Interviewer: We start with an antibody Fv against an ArsR family transcriptional regulator from the TACK group.

Target: MRIENMEERWIIRPLHNFLYQLIKNLISKKRVKGMADFITLDEIVHEIRESRLEIDIDEILSNLLKLEAWEYINVTNNGATLEIRLEEGA

Starting design: VH: QVQLQQSGAELVRPGASVTLSCKASGYNFTGLLIHWVKQTPVHGLEWIGTIFLFGGETAYNQKFKGKAILTAGKSSSTAYMELRSLTSEDSAVYYCTGFYKRFSYWGQGTLVTVSA VL: DVVMTQTPLSLPVSLGDQASISCRSSQSLTFLEGDSHLHWYLQKPGQSPNLLIYKASNLISGVPDRFSGSGSGTDFTLKISRVEAEDLGVYFCSQGDFDTGTFGGGTKLEIK

Structure prediction before any mutation:
């Protein structure tokens, strides 16, 4: 998949690759600050909007499910939101 | 265990359309991706596309855009594939499949025969 | 499109033989975290395809450990240490995601 807008025209990535790098970056920032080791769907959506990308929520969700199926992330529903964690490595 | 049950064989005329179904059961998570595959002796296996069962979001192999239309019945846990403007090249066995971590799920296949 | 080339097209064996099937891609299949986005399927006679190995070397739950996958980049191999009758059928490699992926042409594992 190719994502194009004025601020992002140099980024040509499949959406799940983009989301994975975004998730890693956001979790890394939280770990440096001693915060939680997960992010929420709302935080992902917020960051995408701050980057001025127009990506439908169902497209985000379907690509998060692809990442989970391939064992790169874990998605859990806490009753209020979705929590996204990186799959634990060795 | 996730199970995928496909609709029965179809005998159809050229130029018509047909809709195949794939009913999912036995899953315990909120979202399921269903993938569709075409199999012919000449071309082997070909990925058609993917549908997010509950959200209805789709992604297509470019070869099948305009030929296949994927939809979903969220309340019935059923994925549908419409094949349009049928020709003899559309005669095939069609499978639906899902994958989650170390588990792979396949429907039994639906034979579509396009005959004058 | 990424072209997947399987060799051999037909692999006649005796039961108990080792078997080795090659899959080569026209482009590198390196994916996230250095994984290879290459998968192996078996279609037994009269059945749907079934995934055996995902991301080059990971066995699907329930697949016997006589199956192994290896390779990276563009060259991949499926091995069966001792062929059993239940292993007969057509083996396919596939690259990428389901909507953007491609299959190899298949390798028929059959009795001599």
């Amino acid at each position: 998949m190719r994502i194009e807008n004025m601020e992002e025209r140099w980024i040509i990535r499949p959406l799940h690759n983009f989301l994975y790098q975004l998730i890693k970056n956001l979790i890394s920032k939280k770990r440096v600050k001693g915060m939680a080791d997960f992010i929420t769907l709302d935080e992902i959506v917020h960051e995408i909007r701050e980057s001025r990308l127009e990506i439908d929520i169902d497209e985000i969700l379907s690509n998060l499910l692809k990442l989970e199926a391939w064992e790169y992330i874990n998605v859990t529903n806490n009753g209020a939101t979705l929590e996204i964690r990186l799959e634990e490595g060795a | 265990q996730v199970q995928l049950q496909q609709s029965g064989a179809e005998l159809v005329r050229p130029g018509a359309s047909v809709t195949l179904s794939c009913k999912a059961s036995g899953y315990n998570f909120t979202g399921l991706l269903i993938h569709w595959v075409k199999q012919t002796p000449v071309h082997g296996l070909e990925w058609i596309g993917t549908i997010f069962l509950f959200g209805g979001e789709t992604a297509y192999n470019q070869k099948f855009k305009g030929k296949a239309i994927l939809t979903a019945g969220k309340s019935s846990s059923t994925a549908y594939m419409e094949l349009r403007s049928l020709t003899s090249e559309d005669s095939a066995v069609y499978y639906c499949t899902g994958f989650y971590k170390r588990f792979s799920y396949w429907g039994q296949g639906t034979l579509v025969t396009v005959s004058a | 499109d990424v072209v997947m080339t399987q060799t051999p097209l037909s692999l006649p064996v005796s039961l108990g033989d080792q078997a080795s099937i090659s899959c080569r891609s026209s482009q590198s299949l390196t994916f996230l975290e250095g994984d290879s986005h290459l998968h192996w399927y078996l279609q037994k006679p009269g059945q749907s395809p079934n995934l055996l190995i995902y991301k080059a070397s990971n066995l699907i739950s329930g697949v016997p450990d006589r199956f192994s996958g290896s390779g990276s980049g563009t060259d991949f191999t499926l091995k069966i240490s001792r062929v059993e009758a239940e292993d007969l059928g057509v083996y396919f490699c596939s690259q990428g995601d389901f909507d953007t992926g491609t299959f190899g042409g298949g390798t028929k594992l059959e009795i001599k």

How does it sit?

Designer: The heavy chain covers the target's helix from D58 to W70, while the light chain surrounds W70 and Y72 and reaches the helix bearing H16 to K24. Numbering is sequential along each chain, and residues without a chain name are the target's. All structures and binding effects here are predicted, not measured.

Interviewer: What does heavy-chain L33F do in the first round?

Designer: It is predicted to be neutral. Leucine rests against the target's L65 and K66, whereas phenylalanine finds no steady partner. New contacts elsewhere, including heavy-chain T30 with L65, may compensate. The starting design remains the running best.

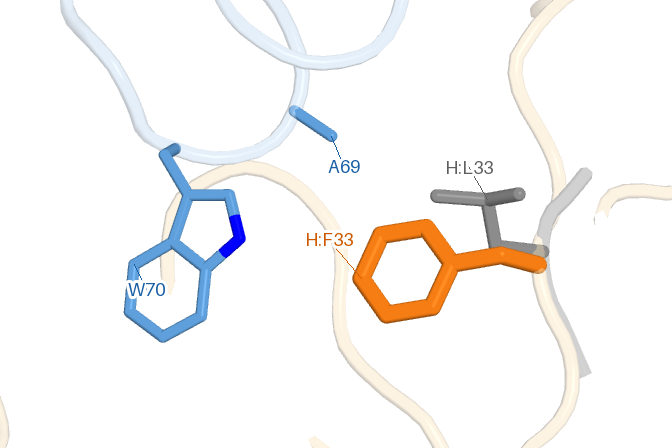
Heavy-chain L33F near target A69 and W70, with the old binder overlaid on the new pose, the old side chain gray, the new orange and target residues blue. Here and below, any dashes link polar atoms that lie close in one sampled model; only those that persist from model to model count as bonds in the text.

Interviewer: And light-chain Y54R?

Designer: That is expected to hurt. This framework tyrosine lies against W70 and E71 and hydrogen-bonds to E71. Arginine keeps the W70 contact and forms a salt bridge with E71, so charge pairing apparently cannot replace the ring's fit.

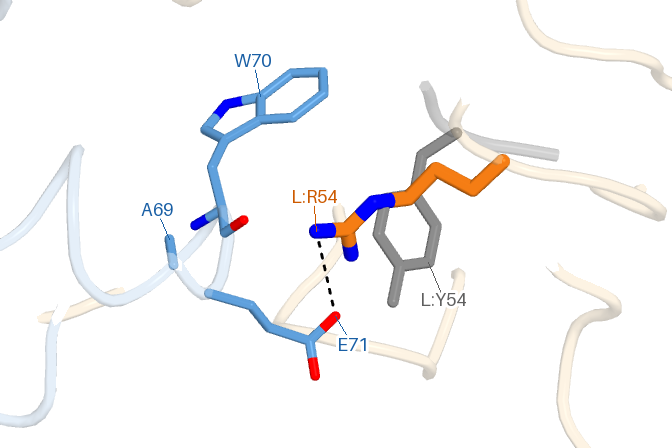
Light-chain Y54R with target A69, W70 and E71.

Interviewer: What about heavy-chain Y100T with light-chain F98L?

Designer: The pair is predicted to weaken binding greatly. In CDR-H3, threonine loses tyrosine's hydrogen bond to E68 and only grazes A69. In CDR-L3, leucine keeps phenylalanine's W70 contact and adds H16, K66 and L67. The lost tyrosine is a plausible cause, but neither mutation is isolated.

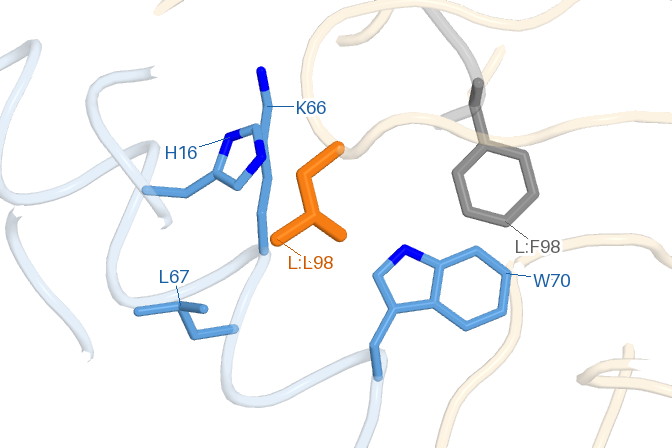
Light-chain F98L with target H16, K66, L67 and W70, the old binder overlaid on the new pose.

Interviewer: How does heavy-chain F99D fare?

Designer: It is predicted to be deleterious. Phenylalanine in CDR-H3 covers A69 and W70, while aspartate holds no lasting contact. A small, charged group probably suits this nonpolar patch poorly.

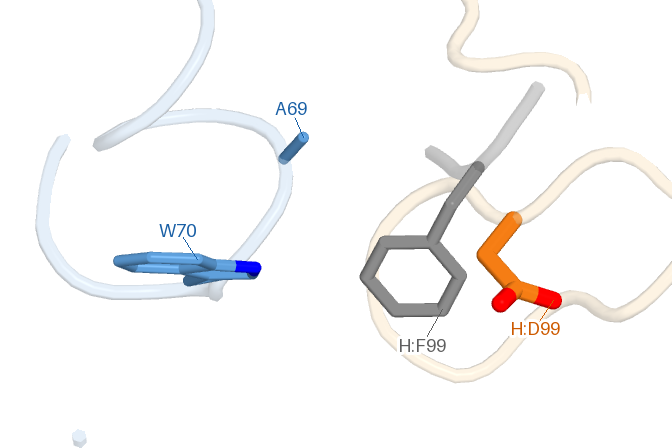
Heavy-chain F99D with target A69 and W70.

Interviewer: And valine there, heavy-chain F99V?

Designer: This is also expected to hurt. Valine still meets W70 but loses A69, suggesting that the position needs size as well as hydrophobicity.

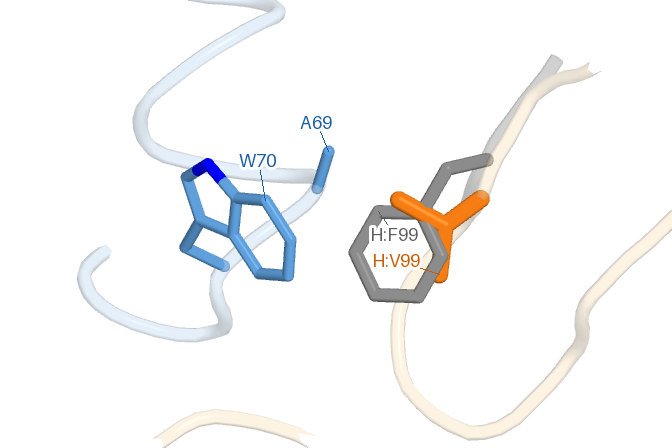
Heavy-chain F99V with target A69 and W70.

Interviewer: What happens with heavy-chain Y100N?

Designer: The design is predicted to bind more weakly. Asparagine only brushes E68 and A69, and the hydrogen bond to E68 disappears. Though it can donate such bonds, it probably lacks tyrosine's reach.

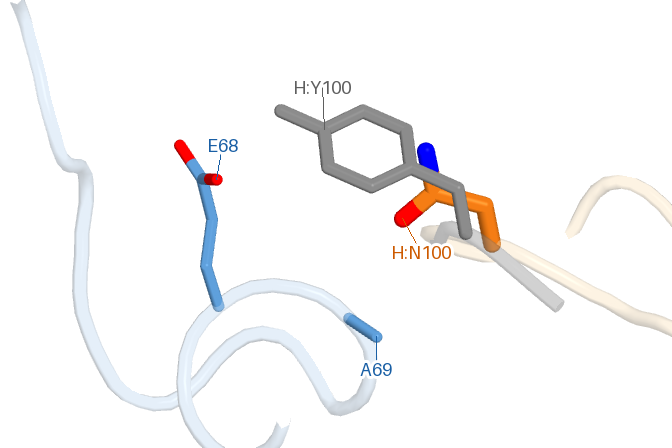
Heavy-chain Y100N with target E68 and A69.

Interviewer: Heavy-chain Y100D together with light-chain Y54L?

Designer: They are predicted to weaken binding. Aspartate loses E68, whose negative charge may repel it, and scarcely reaches A69. Leucine retains W70 but gives up E71. Both tyrosine-to-glutamate hydrogen bonds vanish, so either mutation could contribute.

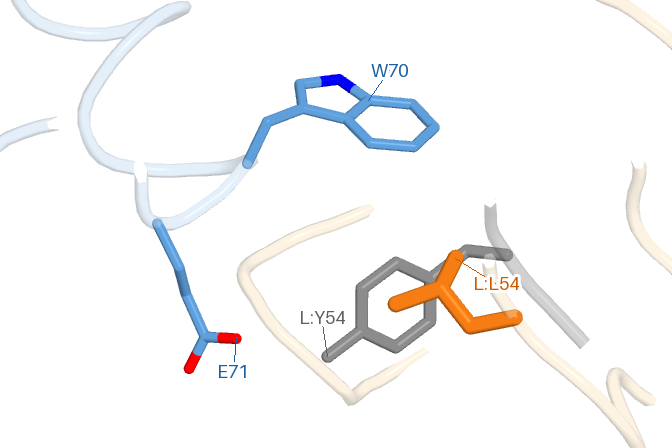
Light-chain Y54L with target W70 and E71.

Interviewer: How about heavy-chain G55L and heavy-chain K101E?

Designer: Together they are expected to hurt badly. Leucine in CDR-H2 skims D58, as glycine does, and also L61. Lysine in CDR-H3 lies along E71, hydrogen-bonds to N74 and bonds backbone to backbone with A69; glutamate keeps only a faint E71 contact. Repulsion from E71 is plausible, though the mutations' effects cannot be separated.

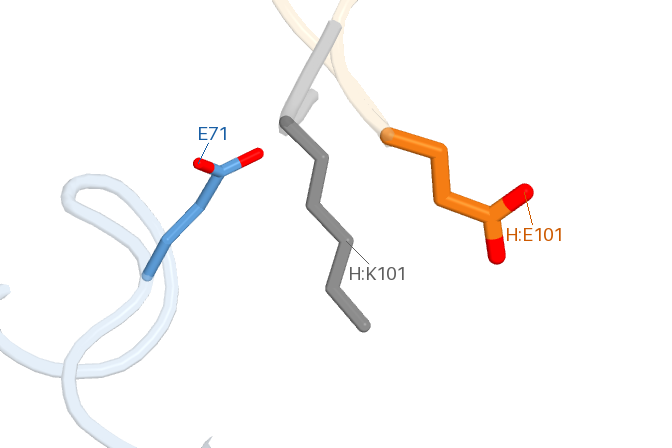
Heavy-chain K101E with target E71, the old binder overlaid on the new pose.

Interviewer: What does light-chain D35S do?

Designer: It is predicted to be neutral. Serine in CDR-L1 preserves aspartate's hydrogen bond to Y72 but not its packing there. Light-chain F98 gains contact with Y72, perhaps making up the difference.

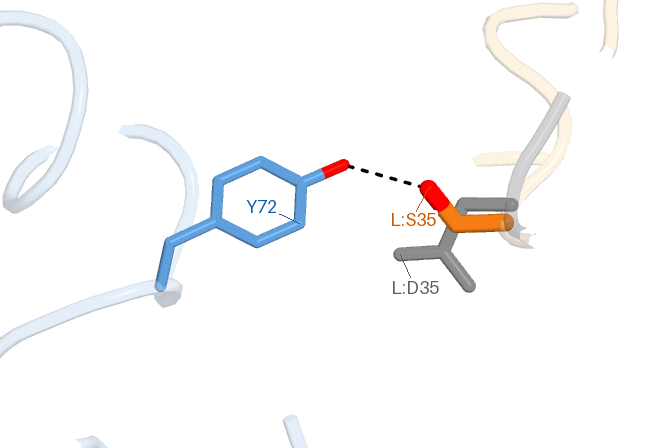
Light-chain D35S with target Y72.

Interviewer: And light-chain D35Q?

Designer: Binding is expected to stay about the same. Glutamine loses the hydrogen bond and hardly meets Y72, so that bond seems dispensable. The running best is still the starting design.

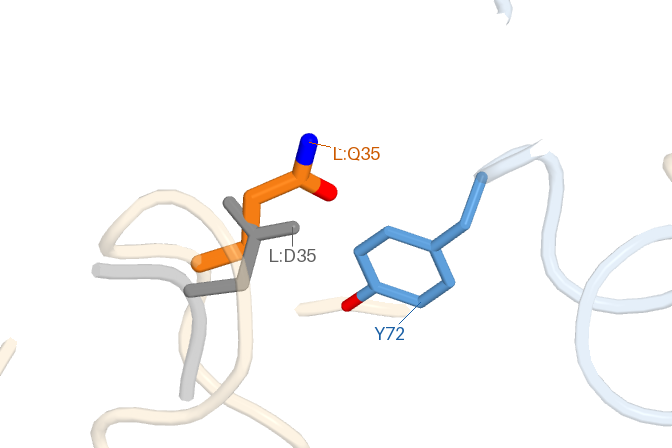
Light-chain D35Q with target Y72.

Interviewer: What about light-chain F31Y?

Designer: It is predicted to strengthen binding. The CDR-L1 ring still sits against H16 and Y72, and now hydrogen-bonds to H16. The added hydroxyl probably supplies a polar contact without sacrificing the aromatic fit. This becomes the running best.

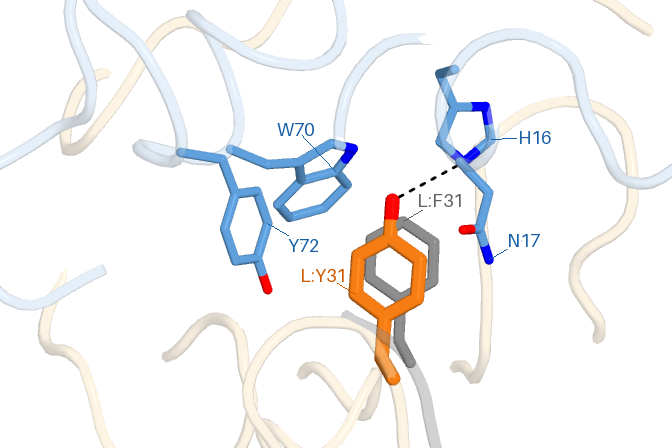
Light-chain F31Y with target H16, N17, W70 and Y72.

Interviewer: On that background, light-chain D35E with light-chain Y54I?

Designer: That design is predicted to bind far more weakly. Glutamate keeps the hydrogen bond to Y72 but loses the packing. Isoleucine loses the bond to E71 and only grazes it and W70. Earlier rounds make the missing tyrosine the likelier cause, without proving it.

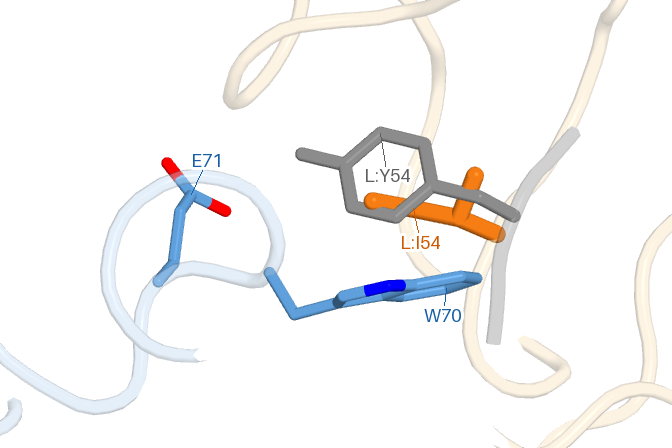
Light-chain Y54I with target W70 and E71.

Interviewer: How do heavy-chain K101R and light-chain H37M fare?

Designer: They are predicted to be beneficial. Arginine keeps lysine's A69 and E71 contacts, trades the N74 hydrogen bond for one to the I73 backbone, and adds a salt bridge with E87. Methionine lies against W70, as histidine does in the running best. Arginine's longer reach and broad charged tip may explain the gain, but methionine could contribute too. Both are carried forward.

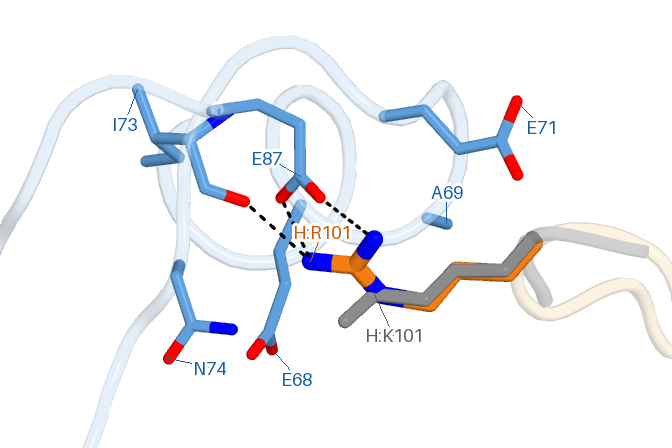
Heavy-chain K101R with target E68, A69, E71, I73, N74 and E87.

Interviewer: And heavy-chain L33F, now with light-chain E33D?

Designer: The combination is predicted to be neutral and is not kept. This time phenylalanine retains leucine's L65 and K66 contacts and adds S62. Aspartate preserves glutamate's hydrogen bond to Y20 and salt bridge with K24, but loses Y72. Keeping most of the old contacts may explain the similar result.

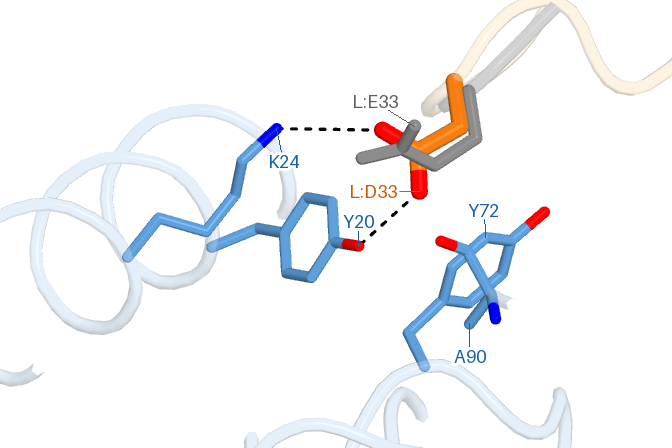
Light-chain E33D with target Y20, K24, Y72 and A90.

Interviewer: What happens with heavy-chain F52S and light-chain D99G?

Designer: They are predicted to be strongly deleterious. Phenylalanine in CDR-H2 spans L61, S62 and L65, whereas serine just brushes S62. Glycine in CDR-L3 removes aspartate's salt bridge with K66. Lost hydrophobic cover, lost charge pairing or both could be responsible.

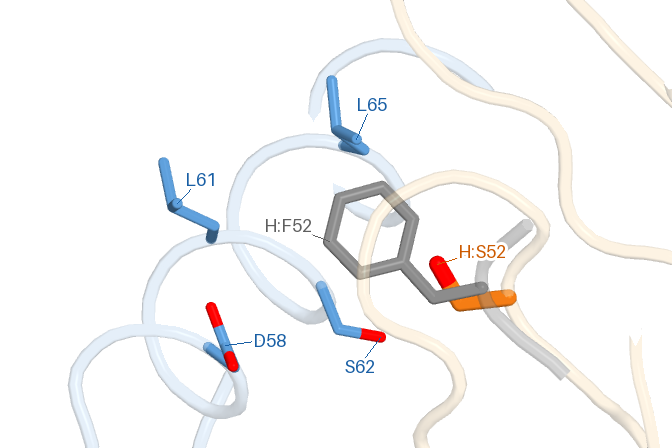
Heavy-chain F52S with target D58, L61, S62 and L65.

Interviewer: And heavy-chain T30I with light-chain G96I?

Designer: These are expected to hurt. The heavy-chain isoleucine grazes L65, where threonine has no stable contact, and the light-chain isoleucine skims W70 much as glycine does. Those contacts don't explain the result, although losses elsewhere, including heavy-chain F99 with A69, may reflect a shifted fit.

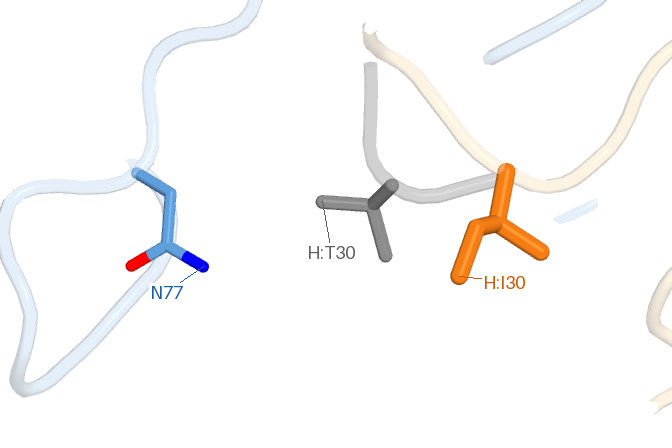
Heavy-chain T30I with target N77.

Interviewer: Which design is best overall?

Designer: The one carrying light-chain F31Y, light-chain H37M and heavy-chain K101R. It is predicted to bind far more tightly than the start, with a confidently modelled interface.

Its sequence: VH: QVQLQQSGAELVRPGASVTLSCKASGYNFTGLLIHWVKQTPVHGLEWIGTIFLFGGETAYNQKFKGKAILTAGKSSSTAYMELRSLTSEDSAVYYCTGFYRRFSYWGQGTLVTVSA VL: DVVMTQTPLSLPVSLGDQASISCRSSQSLTYLEGDSMLHWYLQKPGQSPNLLIYKASNLISGVPDRFSGSGSGTDFTLKISRVEAEDLGVYFCSQGDFDTGTFGGGTKLEIK

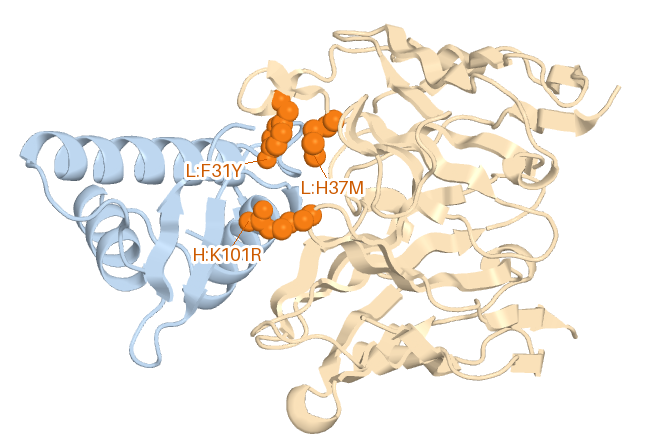
The whole final complex, target pale blue and binder pale orange, with side chains that differ from the start as orange spheres.

Interviewer: So what does this target want from a binder?

Designer: The predictions favor aromatic side chains around the target's E68 to Y72: heavy-chain F99 over A69 and W70, and tyrosines that both pack and hydrogen-bond, namely heavy-chain Y100 to E68, light-chain Y54 to E71 and light-chain Y31 to nearby H16.

On evidence from paired mutations, they also favor a long, positive side chain, heavy-chain R101, near E71 and E87, along with nonpolar light-chain M37 against W70. The same caveat applies to keeping heavy-chain F52 over L61 and L65, and acidic light-chain D99 beside K66.

Light-chain position 35 appears tolerant, and phenylalanine at heavy-chain 33 and aspartate at light-chain 33 make little difference. The predictions argue against replacing the central rings with smaller or charged side chains, and against placing acids at heavy-chain positions 99 to 101, close to the target's glutamates.